Scientist: A phenylalanine on one of the target's helices lies at the heart of this site, ringed by hydrophobic binder side chains. The target is an ArnR1-like winged helix-turn-helix domain-containing protein from Caldivirga, and its partner is a 94-residue minibinder.

Target: MVRRRSRVEIIMEILEYLSEGCSKPTKMSMALNLAYDRLDQMLQQLRGNGLVTYDGDSFCITHKGLELLREYQRFRRLAKSLGIDL

Starting binder: GKLGPSELYLNKQRFKDPELNKKYEKVRKKVAEGEDPEEIEEELEEVIEEAMEFLEPLIEEYVERAKKILGIELPKEEVRFLYHFKLYHKLTNQ

The two are predicted to dock like this:
Amino acid sequence: MVRRRSRVEIIMEILEYLSEGCSKPTKMSMALNLAYDRLDQMLQQLRGNGLVTYDGDSFCITHKGLELLREYQRFRRLAKSLGIDL
Amino acid sequence: GKLGPSELYLNKQRFKDPELNKKYEKVRKKVAEGEDPEEIEEELEEVIEEAMEFLEPLIEEYVERAKKILGIELPKEEVRFLYHFKLYHKLTNQ
Repeated sequence: MVRRRSRVEIIMEILEYLSEGCSKPTKMSMALNLAYDRLDQMLQQLRGNGLVTYDGDSFCITHKGLELLREYQRFRRLAKSLGIDL
Repeated sequence: GKLGPSELYLNKQRFKDPELNKKYEKVRKKVAEGEDPEEIEEELEEVIEEAMEFLEPLIEEYVERAKKILGIELPKEEVRFLYHFKLYHKLTNQ
């Protein structure tokens, strides 16, 4: 219950992780504490939306993915200014 | 003495809106005084719902900007659920 992450939250964690550099899905699965099949499903959805690319070995965040992450972080900062630091 | 089976514990939180903050502090005081947990949880949910009303314009802006800039349709309901859930757990030390 308490530790369950929403889909939006997991997407942003994936994008934030990849903002530091490209990564292989097996490494991401361990780092993000996600079952491999669940992570792969989400990576394919992100790829289909142009938020990440796959070069045959690693996933990399796109400019569009970085823009979405930046907009999410802006939203979080505005919420924090209301005293809602999430 | 022996503590009850399940007790609600609320974190200290400072909301920007002073009336919302007063409502939250009132609930925290009731928890500390051991008042009816079921009624306390109802009052806590009212605080959370009021906080979500402050977040609503920000959520709408985020969803609109994602659509305008990126062409991505983010389900507004999923963002609302995320923040309602995160508020609950932040306020209850979860």

Colleague: Every structure and outcome here is computed, and none is confirmed by experiment. Each candidate mutates the template, meaning the best binder so far.

Scientist: Ile69Tyr/Lys86Phe replaces a helix 2 isoleucine grazing target Glu71 and a helix 3 lysine that pairs with target Glu9 and touches Leu86. Does it undermine the template?

Colleague: Yes, severely, in the prediction. No reliable pose emerges, so neither mutation can be singled out, though losing the salt bridge may matter.

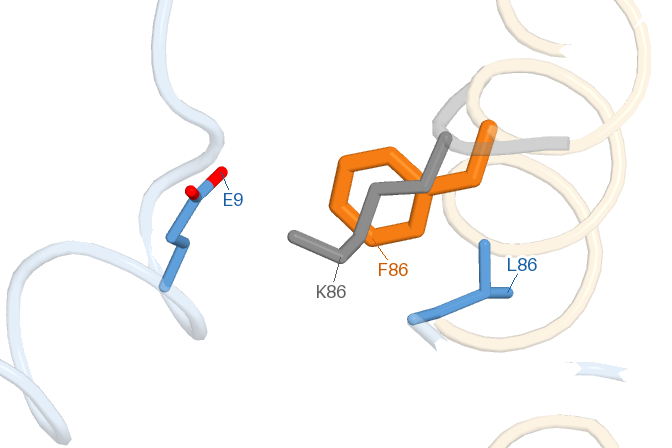
Lys86Phe overlaid on the earlier pose, with the old side chain gray, the new one orange, and target Glu9 and Leu86 blue. In every panel, a dashed line is a polar contact in that particular model; only those that persist from model to model count as bonds in the text.

Scientist: His89Phe changes a helix 3 residue with no steady target contact. Is it harmful or helpful?

Colleague: Very harmful, as modelled. The binder cannot be placed with confidence, and the contacts don't explain why.

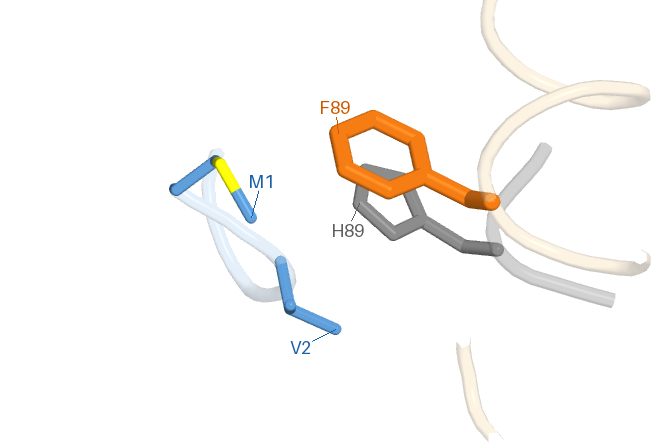
His89Phe overlaid on the earlier pose, near target Met1 and Val2.

Scientist: Binder Tyr83, on helix 3, rests against target Phe75 and Leu86. Does Tyr83Ile impair binding?

Colleague: No, predicted binding improves greatly, and this becomes the template. Isoleucine keeps both partners, although binder Lys86 and Lys90 lose contacts with the target's tail. A smaller, wholly nonpolar side chain probably fits this patch better.

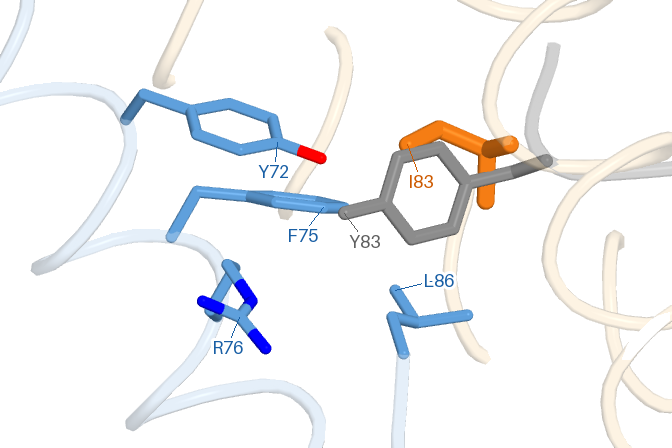
Tyr83Ile beside target Tyr72, Phe75, Arg76 and Leu86.

Scientist: Tyr62Leu removes a helix 2 ring lying against target Leu68, Glu71, Tyr72 and Phe75. Does that undermine the fit?

Colleague: Yes, the computed result is far worse, with no dependable pose. Leucine may be unable to cover the surface that a broad ring spans.

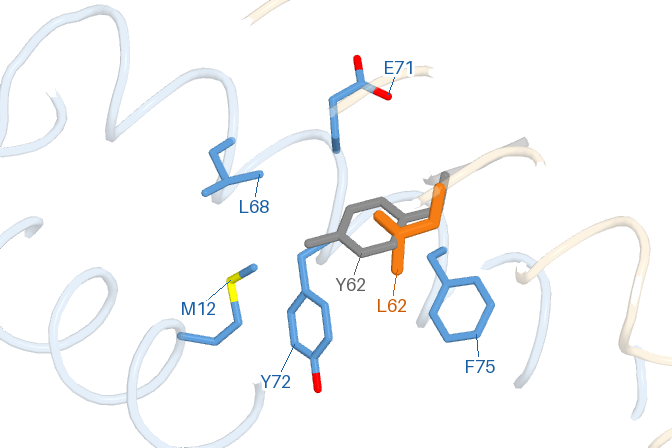
Tyr62Leu among target Met12, Leu68, Glu71, Tyr72 and Phe75.

Scientist: Binder Lys90, on helix 3, touches target Asp85. Does Lys90Tyr hurt or help?

Colleague: It is predicted to hurt badly, leaving the binder's placement uncertain. The target's acidic end may prefer a flexible, positive neighbour.

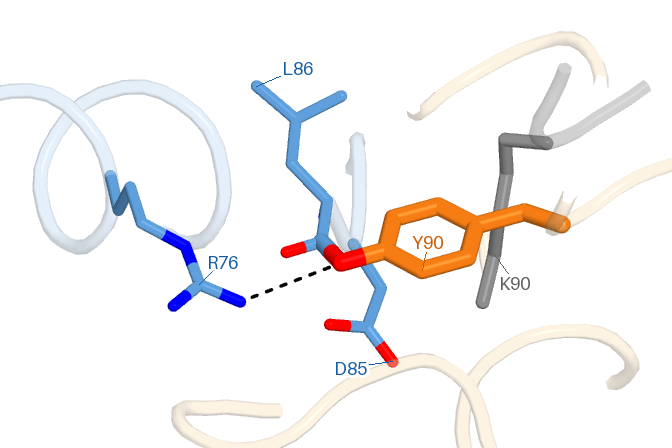
Lys90Tyr near target Arg76, Asp85 and Leu86.

Scientist: Binder Ala66, on helix 2, skims target Leu68, while binder Lys86 now leans on target Tyr72. Does Ala66Met/Lys86Phe impair binding?

Colleague: Yes, expected binding falls sharply, and no convincing pose remains. Both candidates containing Lys86Phe fare badly, which casts suspicion on it without isolating it.

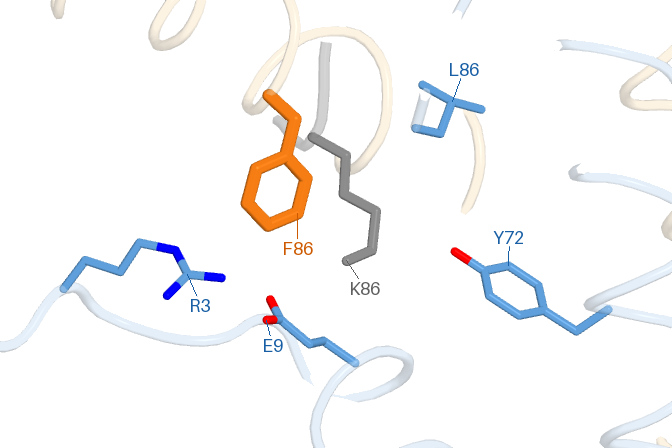
Lys86Phe overlaid on the earlier pose, near target Arg3, Glu9, Tyr72 and Leu86.

Scientist: Binder Glu61, on helix 2, forms a salt bridge with target Arg74. Does Glu61Tyr undermine the template?

Colleague: Yes, heavily, by the prediction. There is no trustworthy pose to inspect, but a neutral tyrosine cannot replace the charge pairing, which is a plausible cause.

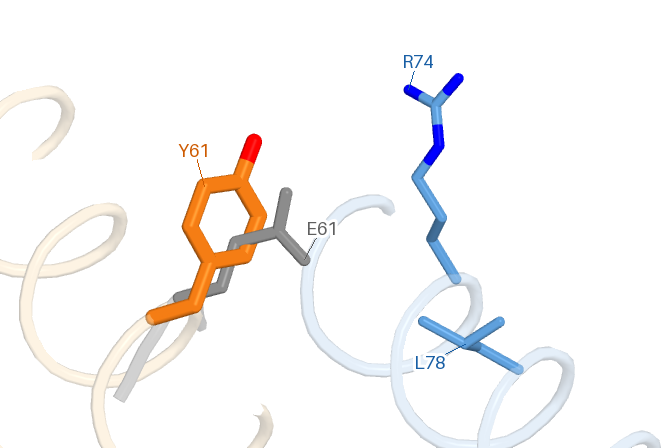
Glu61Tyr beside target Arg74 and Leu78.

Scientist: Phe15, in a binder loop, sits against target Ile84. Is Phe15Gln harmful or helpful?

Colleague: Harmful, as computed. Glutamine finds no steady partner, and binder Gln13 and Lys16 lose their hydrogen bonds to the target backbone. Binder Leu10 and Phe54 gain contacts elsewhere, but the ring seems necessary to hold the loop in place.

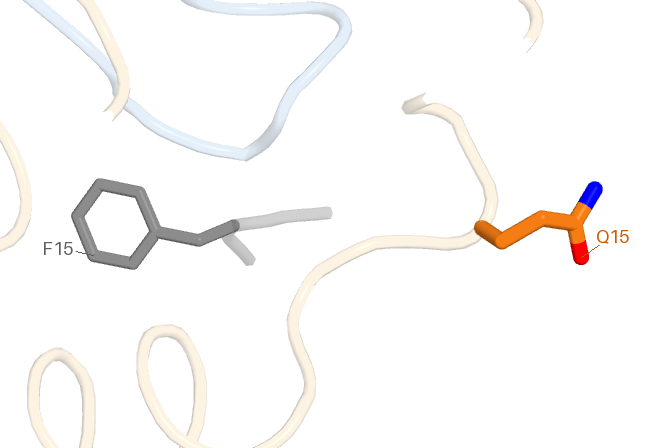
Phe15Gln, with the old binder overlaid on the new pose and no target residue close enough to draw.

Scientist: Ile69Arg/Leu82Phe changes the isoleucine grazing target Glu71 and a helix 3 leucine touching target Glu9. Does it impair binding?

Colleague: No, modelled binding improves, and both mutations enter the template. Arg69 forms a salt bridge with target Glu71, while Phe82 spreads across target Val8, Glu9, Met12 and Tyr72. The gain could come from charge pairing, broader packing or both.

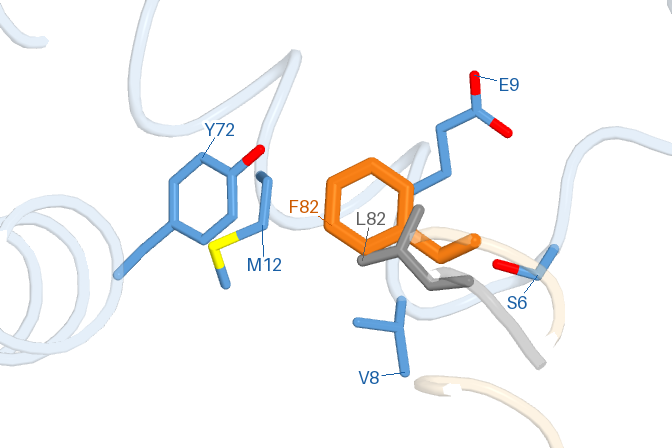
Leu82Phe among target Ser6, Val8, Glu9, Met12 and Tyr72.

Scientist: Binder Gln13 hydrogen-bonds from its loop to the backbone of target Gly83. Does Gln13Phe undermine the interface?

Colleague: No, it keeps pace in the prediction, and the template stays. The ring meets target Ile84, and binder Lys16 and Leu58 add contacts, perhaps offsetting the lost bond.

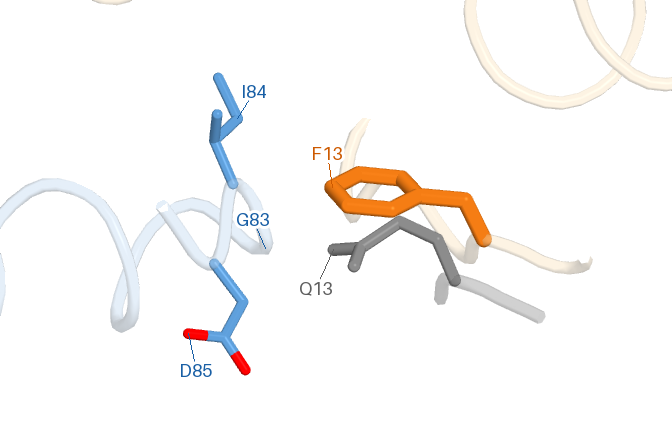
Gln13Phe beside target Gly83, Ile84 and Asp85.

Scientist: Binder Tyr62 now contacts target Glu71, Tyr72 and Phe75. Is Tyr62Phe harmful or helpful?

Colleague: Helpful, as predicted, so it is carried forward. Phenylalanine keeps those partners and also reaches target Leu68. Taken with the leucine result, this suggests a largely nonpolar pocket that wants the ring without the hydroxyl.

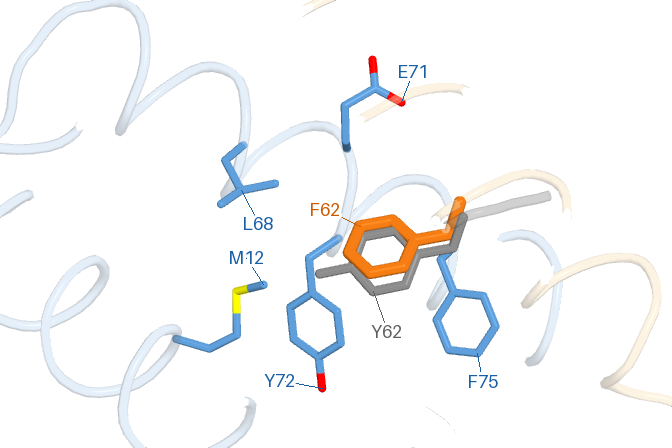
Tyr62Phe among target Met12, Leu68, Glu71, Tyr72 and Phe75.

Scientist: Binder Phe15 still rests on target Ile84. Does Phe15Gln impair binding in this template?

Colleague: Yes, predicted binding weakens again. Binder Leu10 and Lys86 pick up contacts, but Gln15 has no lasting partner, and binder Gln13 and Lys16 let go of target Gly83 and Leu82. That supports an anchoring role for the ring.

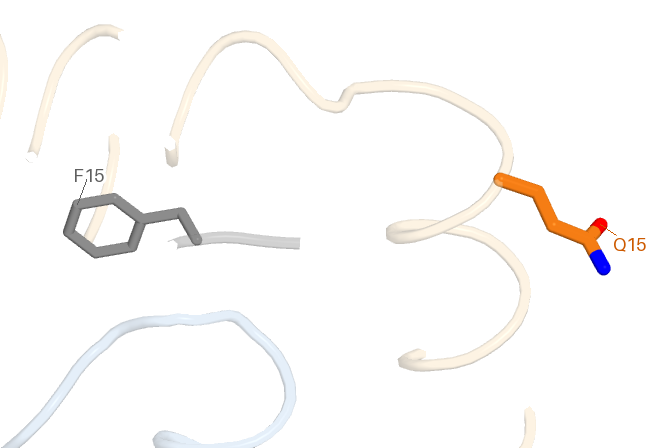
Phe15Gln, with the previous binder laid onto the new pose and no target residue within drawing range.

Scientist: Next door, binder Arg14 only brushes target Gly83. Does Arg14Gln undermine anything?

Colleague: No, it holds level in the calculation and isn't adopted. Glutamine makes the same glancing contact, so this side chain probably contributes little.

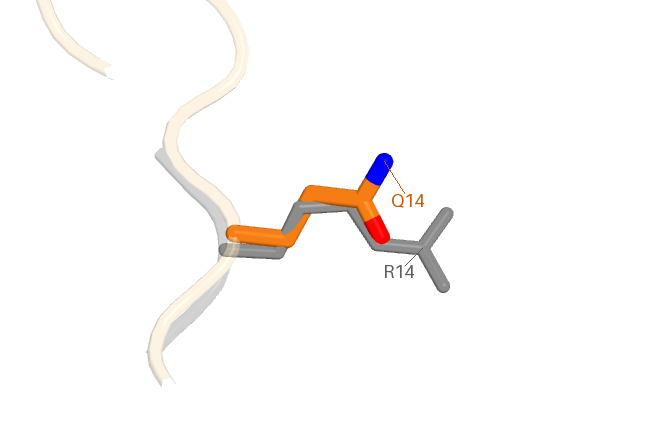
Arg14Gln, with no target residue near enough to show.

Scientist: Pro75Leu/Glu78Phe replaces a loop proline just reaching target Arg7 and a helix 3 glutamate salt-bridged to that arginine. Harmful or helpful?

Colleague: Harmful to the modelled complex. Leu75 has no steady contact, Phe78 merely grazes target Val8, and binder Leu70 loses its hold on target Lys64. The missing salt bridge could be responsible, as could a loop loosened by losing proline.

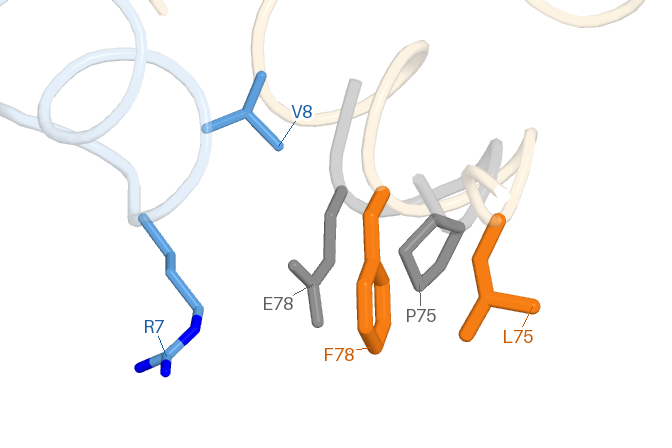
Pro75Leu/Glu78Phe near target Arg7 and Val8.

Scientist: Binder Phe82 covers target Val8, Glu9, Met12 and Tyr72. Does Phe82Ser impair binding?

Colleague: No, expected binding is left intact, though the template keeps phenylalanine. Serine touches target Val8 and hydrogen-bonds to target Ser6. That bond may compensate for lost packing, or Arg69 may have supplied much of the earlier gain.

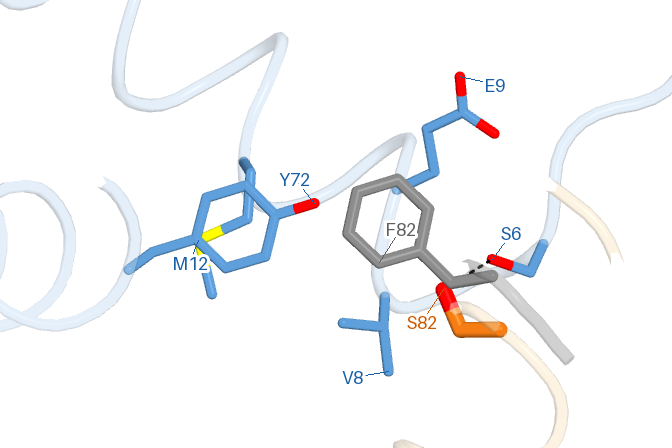
Phe82Ser among target Ser6, Val8, Glu9, Met12 and Tyr72.

Scientist: Binder Ile83 meets target Phe75 and Leu86, while binder His89 has no regular partner. Does Ile83Phe/His89Phe undermine the template?

Colleague: Yes, it is predicted to do worse. Phe83 adds target Tyr72 and Phe89 reaches target Arg3, but binder Leu87 loses target Leu86. A ring at 83 may crowd the patch, although His89Phe alone fares badly in the starting binder, so either could be at fault.

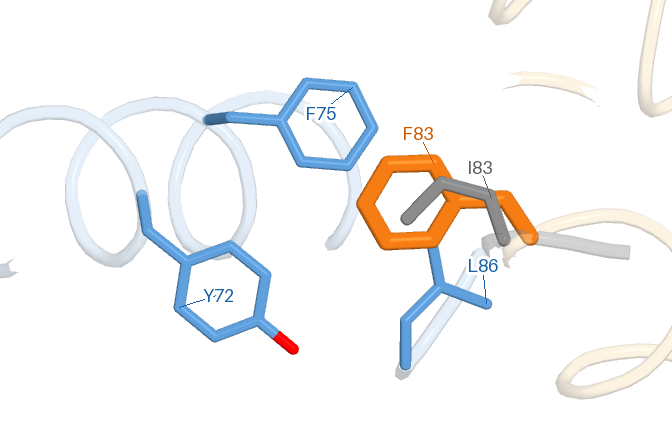
Ile83Phe beside target Tyr72, Phe75 and Leu86.

Scientist: Lys16, in the binder loop, lies against target Leu82, and their backbones share a hydrogen bond. Is Lys16Leu harmful or helpful?

Colleague: Neither; it is computed to be roughly neutral, and lysine stays. Both contacts persist, presumably because the bond needs only backbone and either side chain offers a hydrocarbon surface.

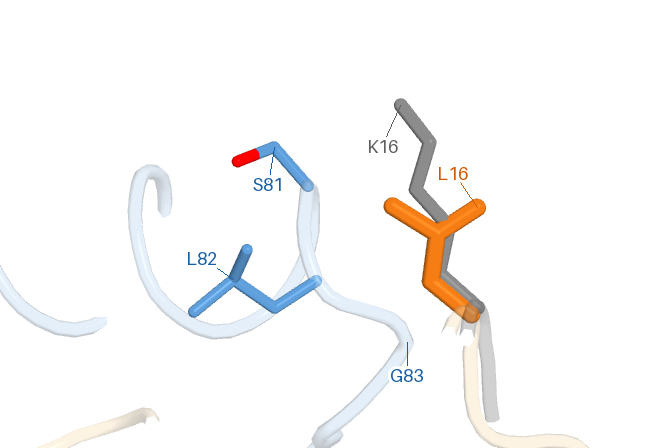
Lys16Leu beside target Ser81, Leu82 and Gly83.

Scientist: Binder Leu70, on helix 2, nestles against target Lys64, Glu67 and Leu68, with its backbone hydrogen-bonded to that lysine. Does Leu70Tyr impair binding?

Colleague: Yes, modelled binding is impaired. Tyrosine keeps the bond but trades target Leu68 for Glu71, and several contacts elsewhere slip. The longer, more polar side chain may sit poorly against that leucine.

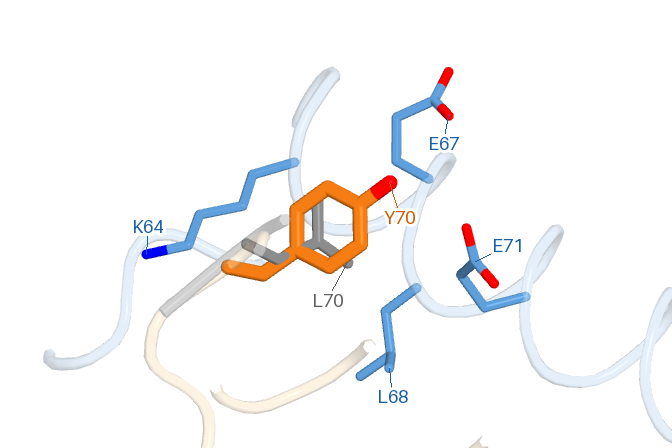
Leu70Tyr among target Lys64, Glu67, Leu68 and Glu71.

Scientist: Binder Leu87, on helix 3, touches target Ile84 and Leu86. Does Leu87Gln undermine the template?

Colleague: Yes, the prediction is worse. Glutamine exchanges those contacts for a hydrogen bond to the backbone of target Asp85. Even with a salt bridge between binder Lys86 and target Glu9, that apparently fails to repay the lost hydrophobic packing.

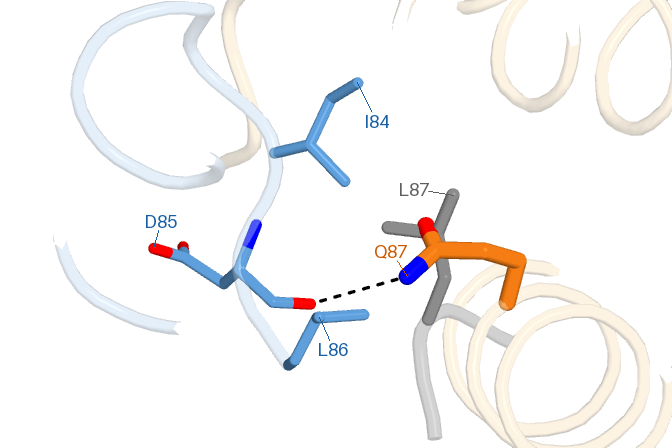
Leu87Gln beside target Ile84, Asp85 and Leu86.

Scientist: Which candidate is best overall?

Colleague: Tyr62Phe/Ile69Arg/Leu82Phe/Tyr83Ile, which has a confidently modelled interface and is predicted to be far better than the start.

Its sequence: GKLGPSELYLNKQRFKDPELNKKYEKVRKKVAEGEDPEEIEEELEEVIEEAMEFLEPLIEEFVERAKKRLGIELPKEEVRFFIHFKLYHKLTNQ

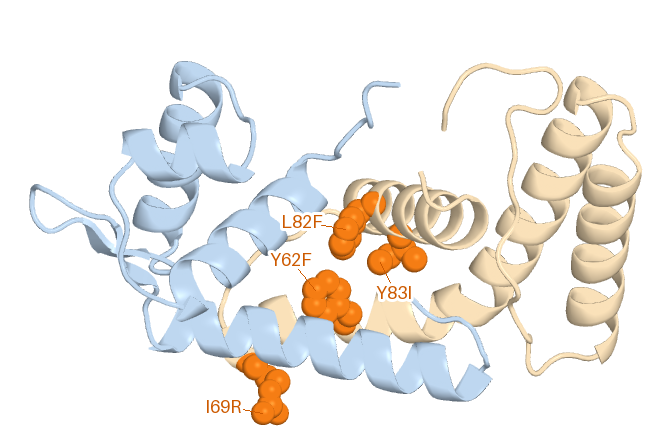
The final complex, with the target pale blue, the binder pale orange and side chains that differ from the start as orange spheres.

Scientist: So what does this target want from a binder?

Colleague: The predictions favor a nonpolar core around target Phe75, with phenylalanine at binder position 62 and isoleucine at 83, alongside Leu58 and Ile59. They favor hydrophobic cover for the target's tail from binder Phe15 and Leu87, and leucine at 70 against target Leu68. Around that core they favor complementary charges: binder Glu61 facing target Arg74 and, less certainly because those mutations come in pairs, binder Arg69 and Glu78 facing target Glu71 and Arg7.

Binder positions 13, 14, 16 and 82 show some freedom. The predictions argue against glutamine at 15 or 87, leucine at 62, and aromatic replacements at 61, 70, 89 and 90, and probably at 83 and 86. On this surface, extra bulk or an extra hydrogen bond seems to count for less than a side chain whose shape and polarity match its patch.